# Substitutions in a minibinder against a Lachnospiraceae DUF3846 protein

The target is a DUF3846 domain-containing protein from Lachnospiraceae.

Target sequence: MAKTIKVTTDNKISIVDVRFGDYKAVQAAIGGMIEPVKTQRMWDYFHRPMLMLVDEEGHIKRLPLNRTGSWMYGADKHGCPIAGDFILAVPTHEDFAAPPVAELESIKARLILDFDLEEVADNE

Starting minibinder sequence: SNRRERRRERRRLFFEFMDLLDEYLELYRELLERSGGDDEIDEILRALQREVMGYYGSVIDDGDDLEAQAEANDWLEEQIERLRELLAQ

Modelled complex:
Amino acid sequence: MAKTIKVTTDNKISIVDVRFGDYKAVQAAIGGMIEPVKTQRMWDYFHRPMLMLVDEEGHIKRLPLNRTGSWMYGADKHGCPIAGDFILAVPTHEDFAAPPVAELESIKARLILDFDLEEVADNE
Amino acid sequence: SNRRERRRERRRLFFEFMDLLDEYLELYRELLERSGGDDEIDEILRALQREVMGYYGSVIDDGDDLEAQAEANDWLEEQIERLRELLAQ
């Protein structure tokens, strides 16, 4: 069972268990069909390749907007926000995988400070 | 530095705009449901979201400063108050 960071539309952050080798488990973690999002802003922010995994149909479902994800996506420049929760992943040759577990606590701490997020219990 | 402070303030104003947009769309959805147009609500909300974000992008692109972004936030607050008045009827 791998671990990653989840950021919710009500601005909460946690480290969650996700079985990245099982697409249905990843879908369950985000609540829908997976859309991987990679932007230059995320590369600059994380200093490495990083993906947000989001619900492909978040807008169709009228999910609340995710301001952290929207900023990572660049919505302040192109006008297209992100709806729904997201989890972080790293790209692989043909797919995506969990970020290195050793990096997760420092990434979480940085995101809390930069995006005014509320830390909640991990593995919830 | 002054560059770091501008980045933080720009992000803060964007967060404020996003919170306001979420509230605006929620209120607009409530008005549409009162009108009974269930089959079209998703299309209307998506079009409205694009329109509000397009207005915001136009204001920011022209001004390119924090005042332009703050003005866009103020405009959206006015739209929210208008919707609240309509819902109170």

All structures and binding effects described here are computational predictions, not measurements.

Trial 1. R29M + R46L probably lowers affinity, according to the prediction. In the parent, binder Arg29 on helix 1 lies against target Arg62, while Arg46 on helix 2 has no stable contact. The variant cannot be placed on the target with confidence, so contacts cannot show which substitution is responsible. The starting design remains the parent.

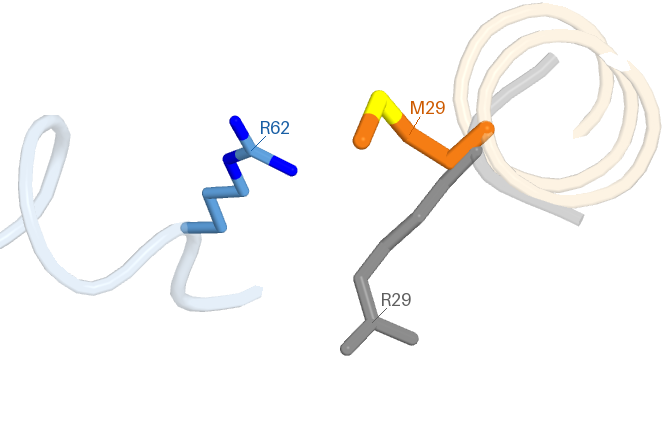
R29M beside target Arg62, with the old side chain in gray, the new one in orange and the target in blue. The close-ups each come from a single predicted structure, whose polar contacts are dashed; some don't hold up in repeat predictions, and the text doesn't count them.

Trial 2. Judged against the parent, the R46Q variant's predicted hold is neither firmer nor looser. Neither arginine nor glutamine at this binder position makes lasting contact with the target, which suggests that the charge is dispensable. The substitution is not kept.

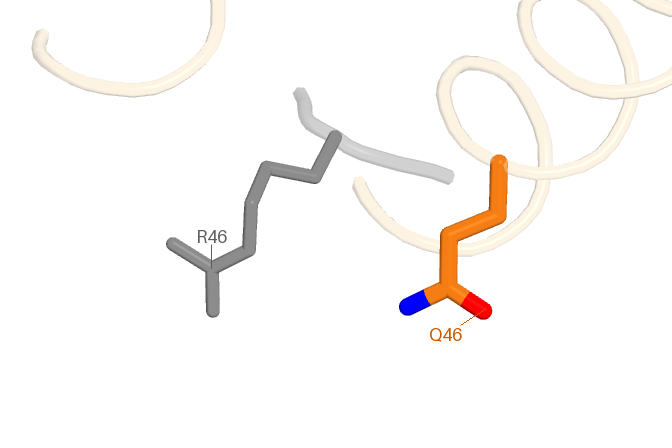
R46Q, with the old binder overlaid on the new pose and no target residue near enough to draw.

Trial 3. With G57T, predicted affinity improves greatly. Binder Gly57 on helix 2 has no stable contact, whereas threonine rests against target Lys77. Binder Asp42, Gln49 and Met53 also gain contacts with target Arg62, Leu65 and Ala75, respectively. On helix 1, Arg11 loses its salt bridge to target Asp114, and Met18 leaves target Ser70 and Pro81. A side chain in place of flexible glycine plausibly helps seat helix 2 along its length. This variant becomes the parent.

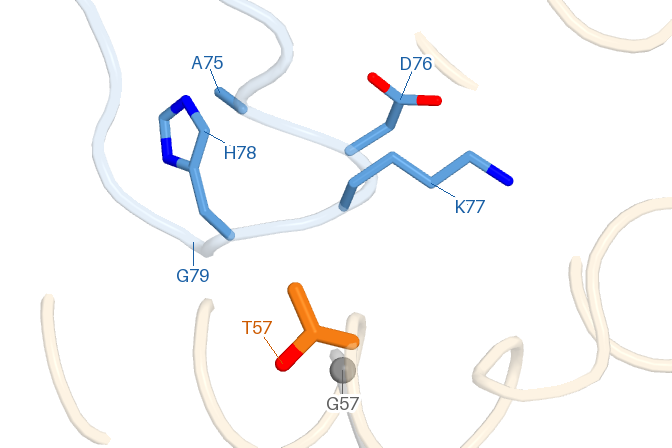
G57T beside target residues Ala75 to Gly79.

Trial 4. D42N is a large loss for predicted binding. Binder Asp42 lies against target Arg62 and forms a salt bridge with it, while the similarly sized but neutral asparagine keeps no stable contact. Losing touch with this part of the target may explain the drop, despite a new hydrogen bond from binder Asp22 to the backbone of target Leu65. Asp42 stays.

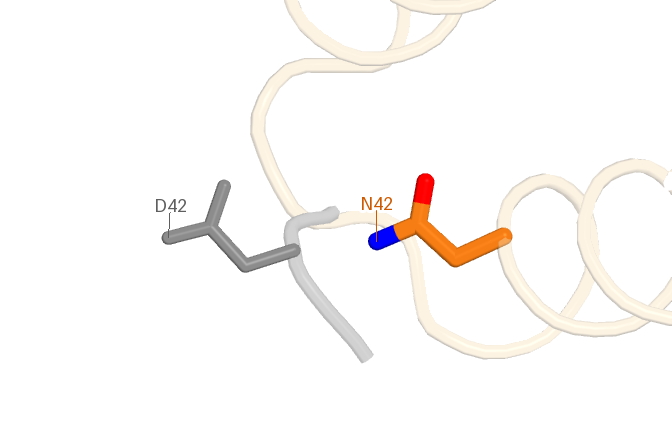
D42N, with the old binder superimposed on the new pose and no target residue within drawing range.

Trial 5. The prediction for D22Q is a probable gain in affinity. In the parent, Asp22 on binder helix 1 only grazes target Leu65. Glutamine rests on target Pro64 and hydrogen-bonds to the Leu65 backbone, and the salt bridge from binder Arg11 to target Asp114 returns. The longer, neutral amide may reach this loop more easily. D22Q is carried forward.

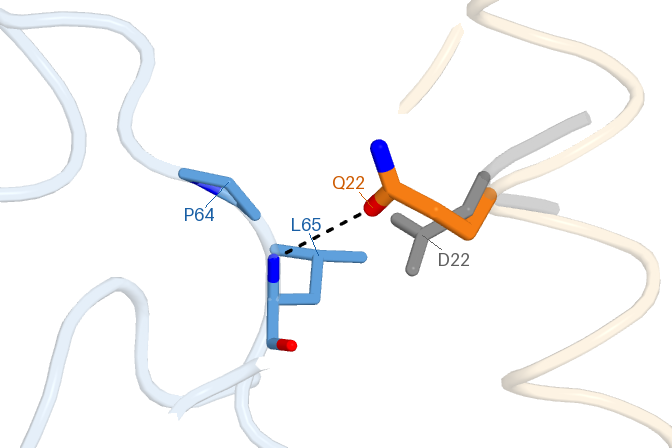
D22Q with target Pro64 and Leu65.

Trial 6. Relative to the parent, the F14L variant's modelled hold is much looser. Phe14 on binder helix 1 sits against target Ser70, Trp71, Ala75 and Asp76. With leucine the binder adopts a different pose, in which this residue merely brushes target Leu113 and Asp114. The broad, flat ring appears to anchor the binder in a way that a smaller aliphatic side chain cannot. Phe14 is retained.

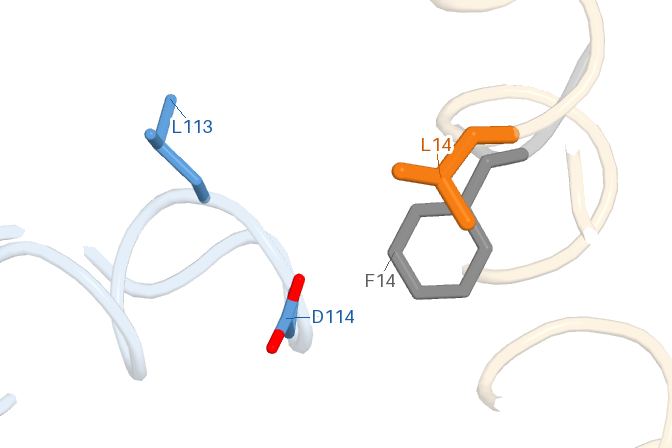
F14L near target Leu113 and Asp114, with the old binder overlaid on the new pose.

Trial 7. With F15D, computed affinity worsens sharply. Binder Phe15 covers target Arg67, Trp71 and Phe115, whereas aspartate makes only a salt bridge to Arg67. The pose shifts: binder Phe17 moves onto target Ala75 and Asp76, and binder Arg11 loses target Trp71 and Asp114. An ion pair seems a poor exchange for nonpolar cover of this patch. The parent is unchanged.

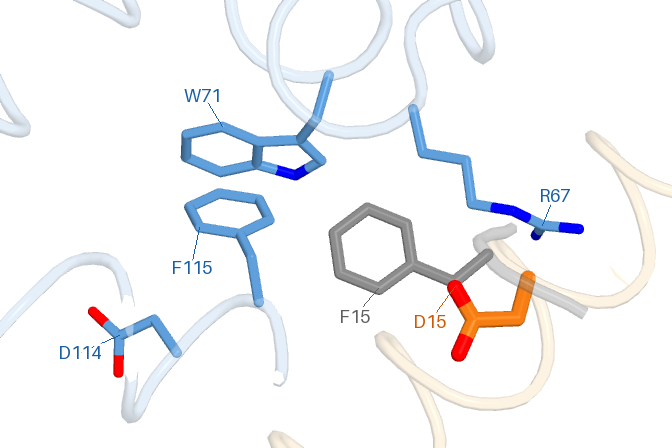
F15D among target Arg67, Trp71, Asp114 and Phe115.

Trial 8. D61S is predicted to be binding-neutral. Position 61 on binder helix 2 has no stable target contact as either aspartate or serine, consistent with a site outside the interface. The substitution is not adopted.

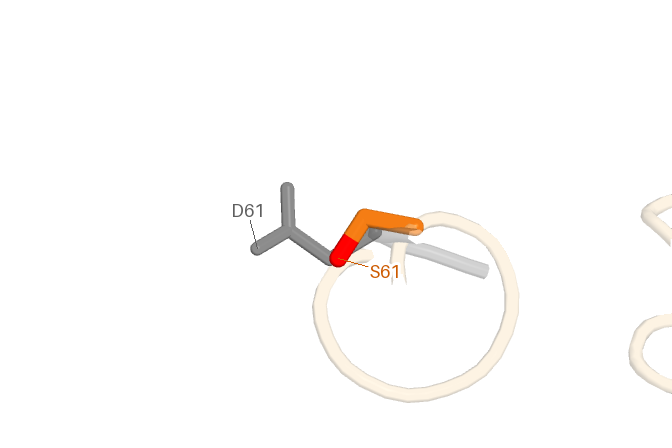
D61S, with no target residue close enough to draw.

Trial 9. The prediction for R46E is probably no real difference in affinity. Binder Arg46 only skims target His59, Ile60 and Arg62, and glutamate makes no lasting contact. Reversing the charge near target Arg62 might seem favorable, but no salt bridge forms. Arg46 stays.

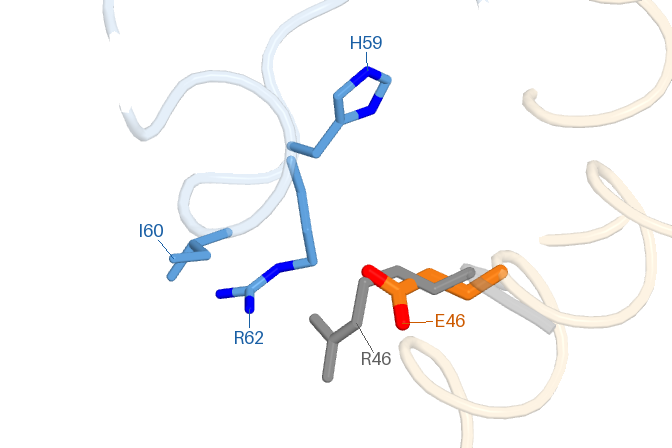
R46E near target His59, Ile60 and Arg62.

Trial 10. Compared with the parent, R10K + M18F has a far looser predicted hold. Binder Arg10 forms a salt bridge with target Asp76, though it also lies near the like charges of target Arg41 and Lys77; lysine makes no stable contact. Phenylalanine keeps the contacts of binder Met18 with target Leu65 and Arg67 and adds Ser70 and Pro81, while binder Leu21 loses target Leu65. The lost salt bridge or crowding by the ring could be responsible, but the two cannot be separated. Neither substitution is kept.

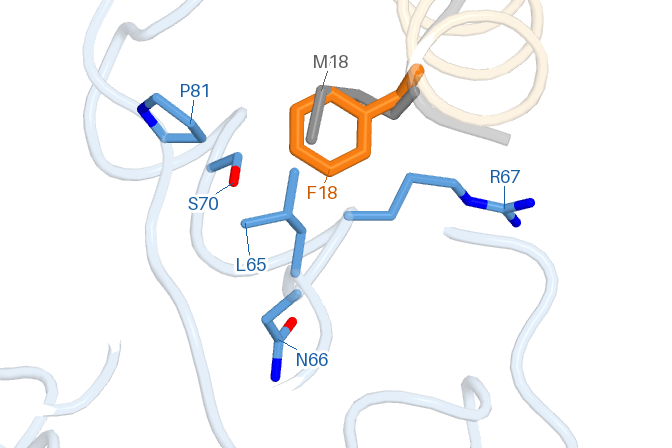
M18F among target Leu65, Asn66, Arg67, Ser70 and Pro81.

Trial 11. With D42Y, predicted affinity is maintained. Tyrosine keeps the contact of binder Asp42 with target Arg62 and extends to His59 and Ile60. Binder Arg46 gains a hydrogen bond to target His59, while binder Gln49 loses target Leu65. Taken with D42N, this suggests that staying in contact with the target matters more here than negative charge itself. The parent keeps Asp42.

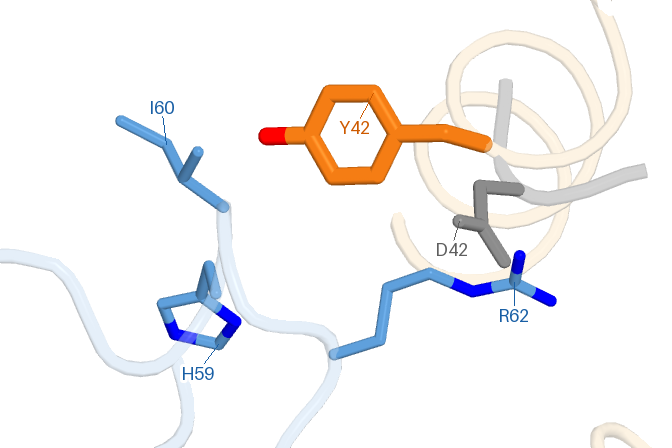
D42Y with target His59, Ile60 and Arg62.

Trial 12. F15L + Q69Y is a gain for predicted binding. Leucine preserves the contacts of binder Phe15 with target Arg67 and Phe115 but gives up Trp71. On binder helix 3, Gln69 has no stable contact, and tyrosine lightly touches target Asp76 and Lys77. Binder Arg10 also no longer sits near the like charge of target Lys77. These modest changes do not clearly explain the gain, and neither substitution can be credited alone. Both are carried forward.

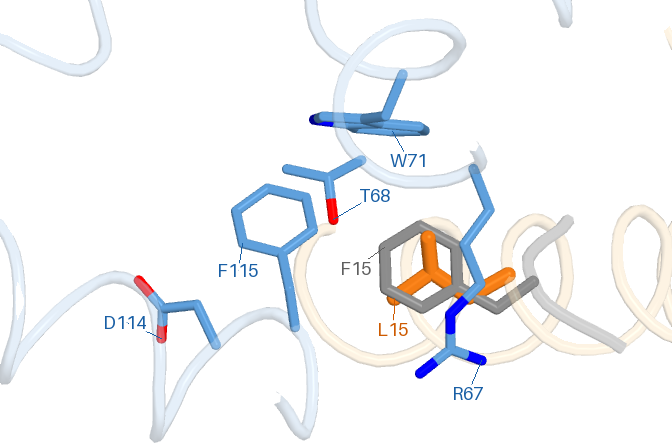
F15L among target Arg67, Thr68, Trp71, Asp114 and Phe115.

Trial 13. F14Y + Q49N probably brings a large loss in affinity, by the prediction. Tyrosine touches the same target residues as binder Phe14, but the shorter asparagine loses the contact of binder Gln49 with target Leu65. Binder Asp42 also loses target Arg62, and binder Met53 loses target Ala75. New polar contacts from binder Arg10 and Tyr69 to target Asp76 do not compensate. Helix 2 appears less well seated, although either the shorter amide or the added hydroxyl could be the cause. The parent stands.

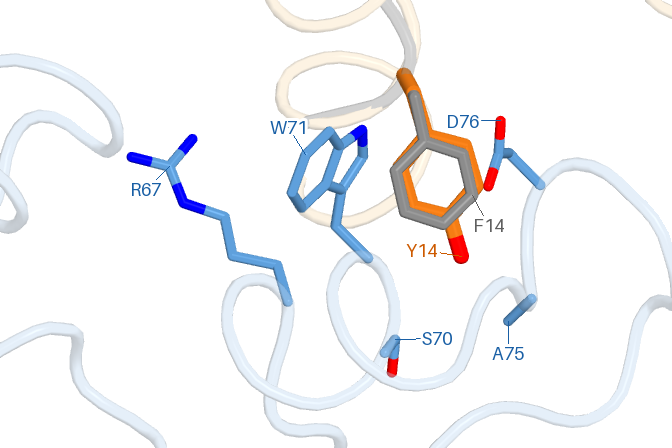
F14Y among target Arg67, Ser70, Trp71, Ala75 and Asp76.

Trial 14. Against the parent, the L15V variant's computed hold is about as firm. Like leucine, valine at binder position 15 contacts target Arg67 and Phe115, although binder Leu21 loses target Leu65. Given the result for aspartate, nonpolar character seems more important here than size. Leu15 is retained.

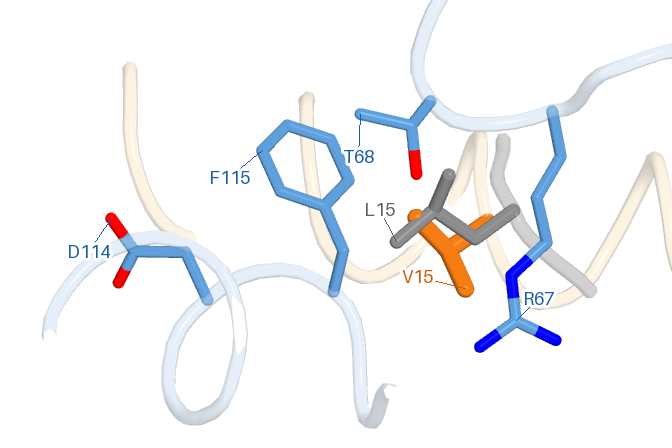
L15V with target Arg67, Thr68, Asp114 and Phe115.

Trial 15. With D61S, now made on the current parent, predicted affinity is again maintained. Neither side chain at this binder position engages the target, and Asp61 stays.

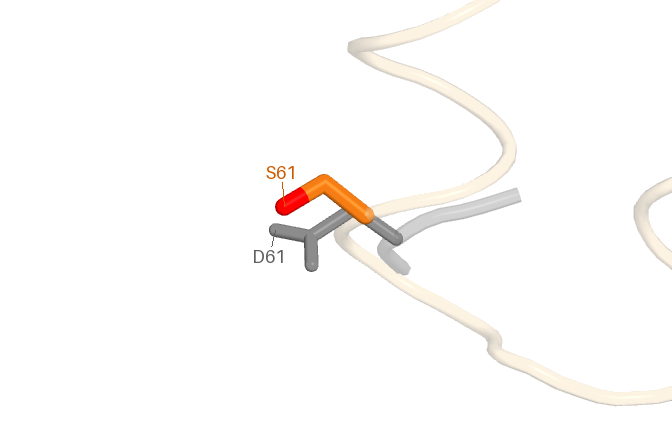
D61S, with no target residue within drawing range.

Trial 16. M18I is binding-neutral in the model. Isoleucine reproduces the contacts of binder Met18 with target Leu65 and Arg67, though binder Gln49 loses target Leu65. The site appears to accept a branched nonpolar side chain of similar size. The substitution is not kept.

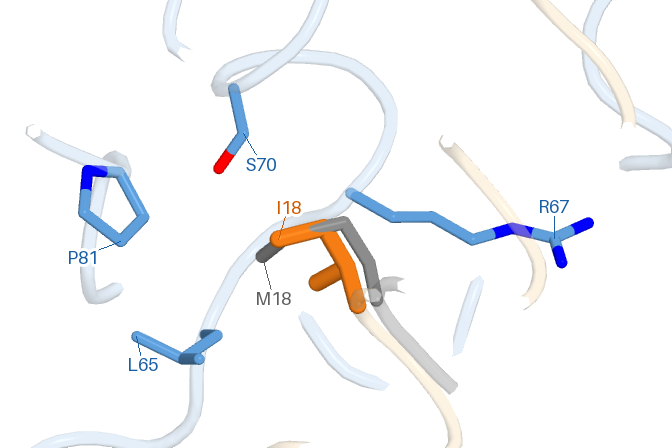
M18I among target Leu65, Arg67, Ser70 and Pro81.

Trial 17. M53I probably causes a large drop in affinity, according to the prediction. Met53 on binder helix 2 spans target Ala75, Gly79 and Pro81, whereas isoleucine reaches only Gly79. Binder Tyr56 also loses target Asp76, while binder Arg10 gains a salt bridge to it but comes near the like charge of target Lys77. Methionine's long, flexible chain likely fits a surface that the shorter, branched isoleucine cannot follow. Met53 stays.

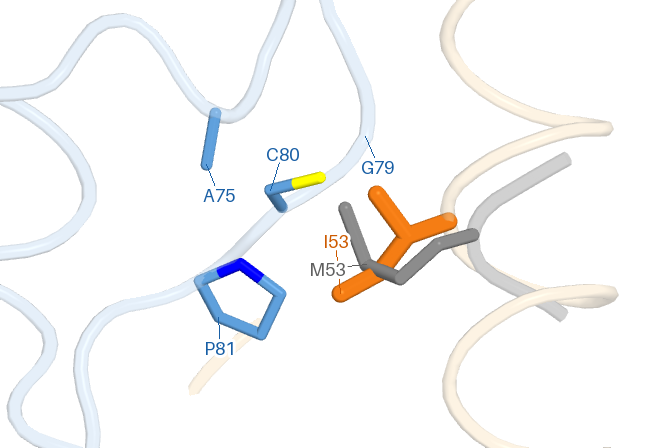
M53I beside target Ala75, Gly79, Cys80 and Pro81.

The best design overall is the variant from trial 12, which carries F15L + D22Q + G57T + Q69Y. Its interface is modelled with confidence, and its predicted binding is far better than that of the starting design.

Final sequence: SNRRERRRERRRLFLEFMDLLQEYLELYRELLERSGGDDEIDEILRALQREVMGYYTSVIDDGDDLEAYAEANDWLEEQIERLRELLAQ

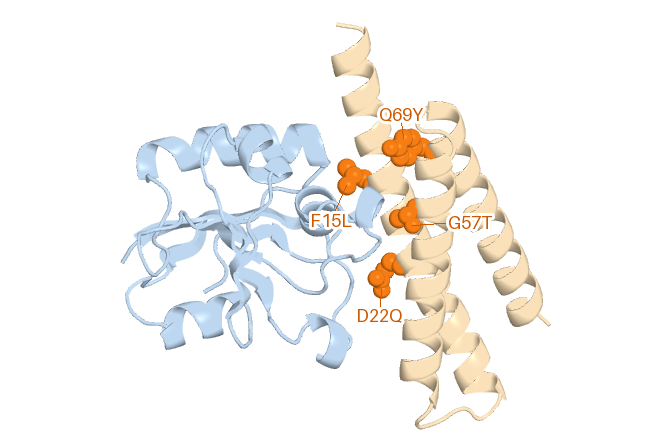
The whole final complex, with the target in pale blue, the binder in pale orange and side chains that differ from the start as orange spheres.

The predictions favor a binder that engages this target with two helices. On helix 1, they favor phenylalanine at position 14 against target Ser70, Trp71, Ala75 and Asp76. Position 15 suits a nonpolar side chain over target Arg67 and Phe115, and position 18 suits methionine or isoleucine against target Leu65 and Arg67. Glutamine is preferred to aspartate at position 22, where it bonds to the target Leu65 backbone. Binder Arg11 and Asp19 add salt bridges to target Asp114 and Arg67, respectively, though neither was varied.

On helix 2, the predictions favor threonine over glycine at position 57 beside target Lys77, methionine at position 53 across target Ala75, Gly79 and Pro81, and aspartate or tyrosine at position 42 against target Arg62. Binder position 46 tolerates glutamine or glutamate, and position 61 tolerates serine.

The single substitutions predicted to be worth avoiding are leucine at binder position 14, aspartate at 15, asparagine at 42 and isoleucine at 53. R29M + R46L, R10K + M18F and F14Y + Q49N are disfavored as pairs, with their individual effects unresolved.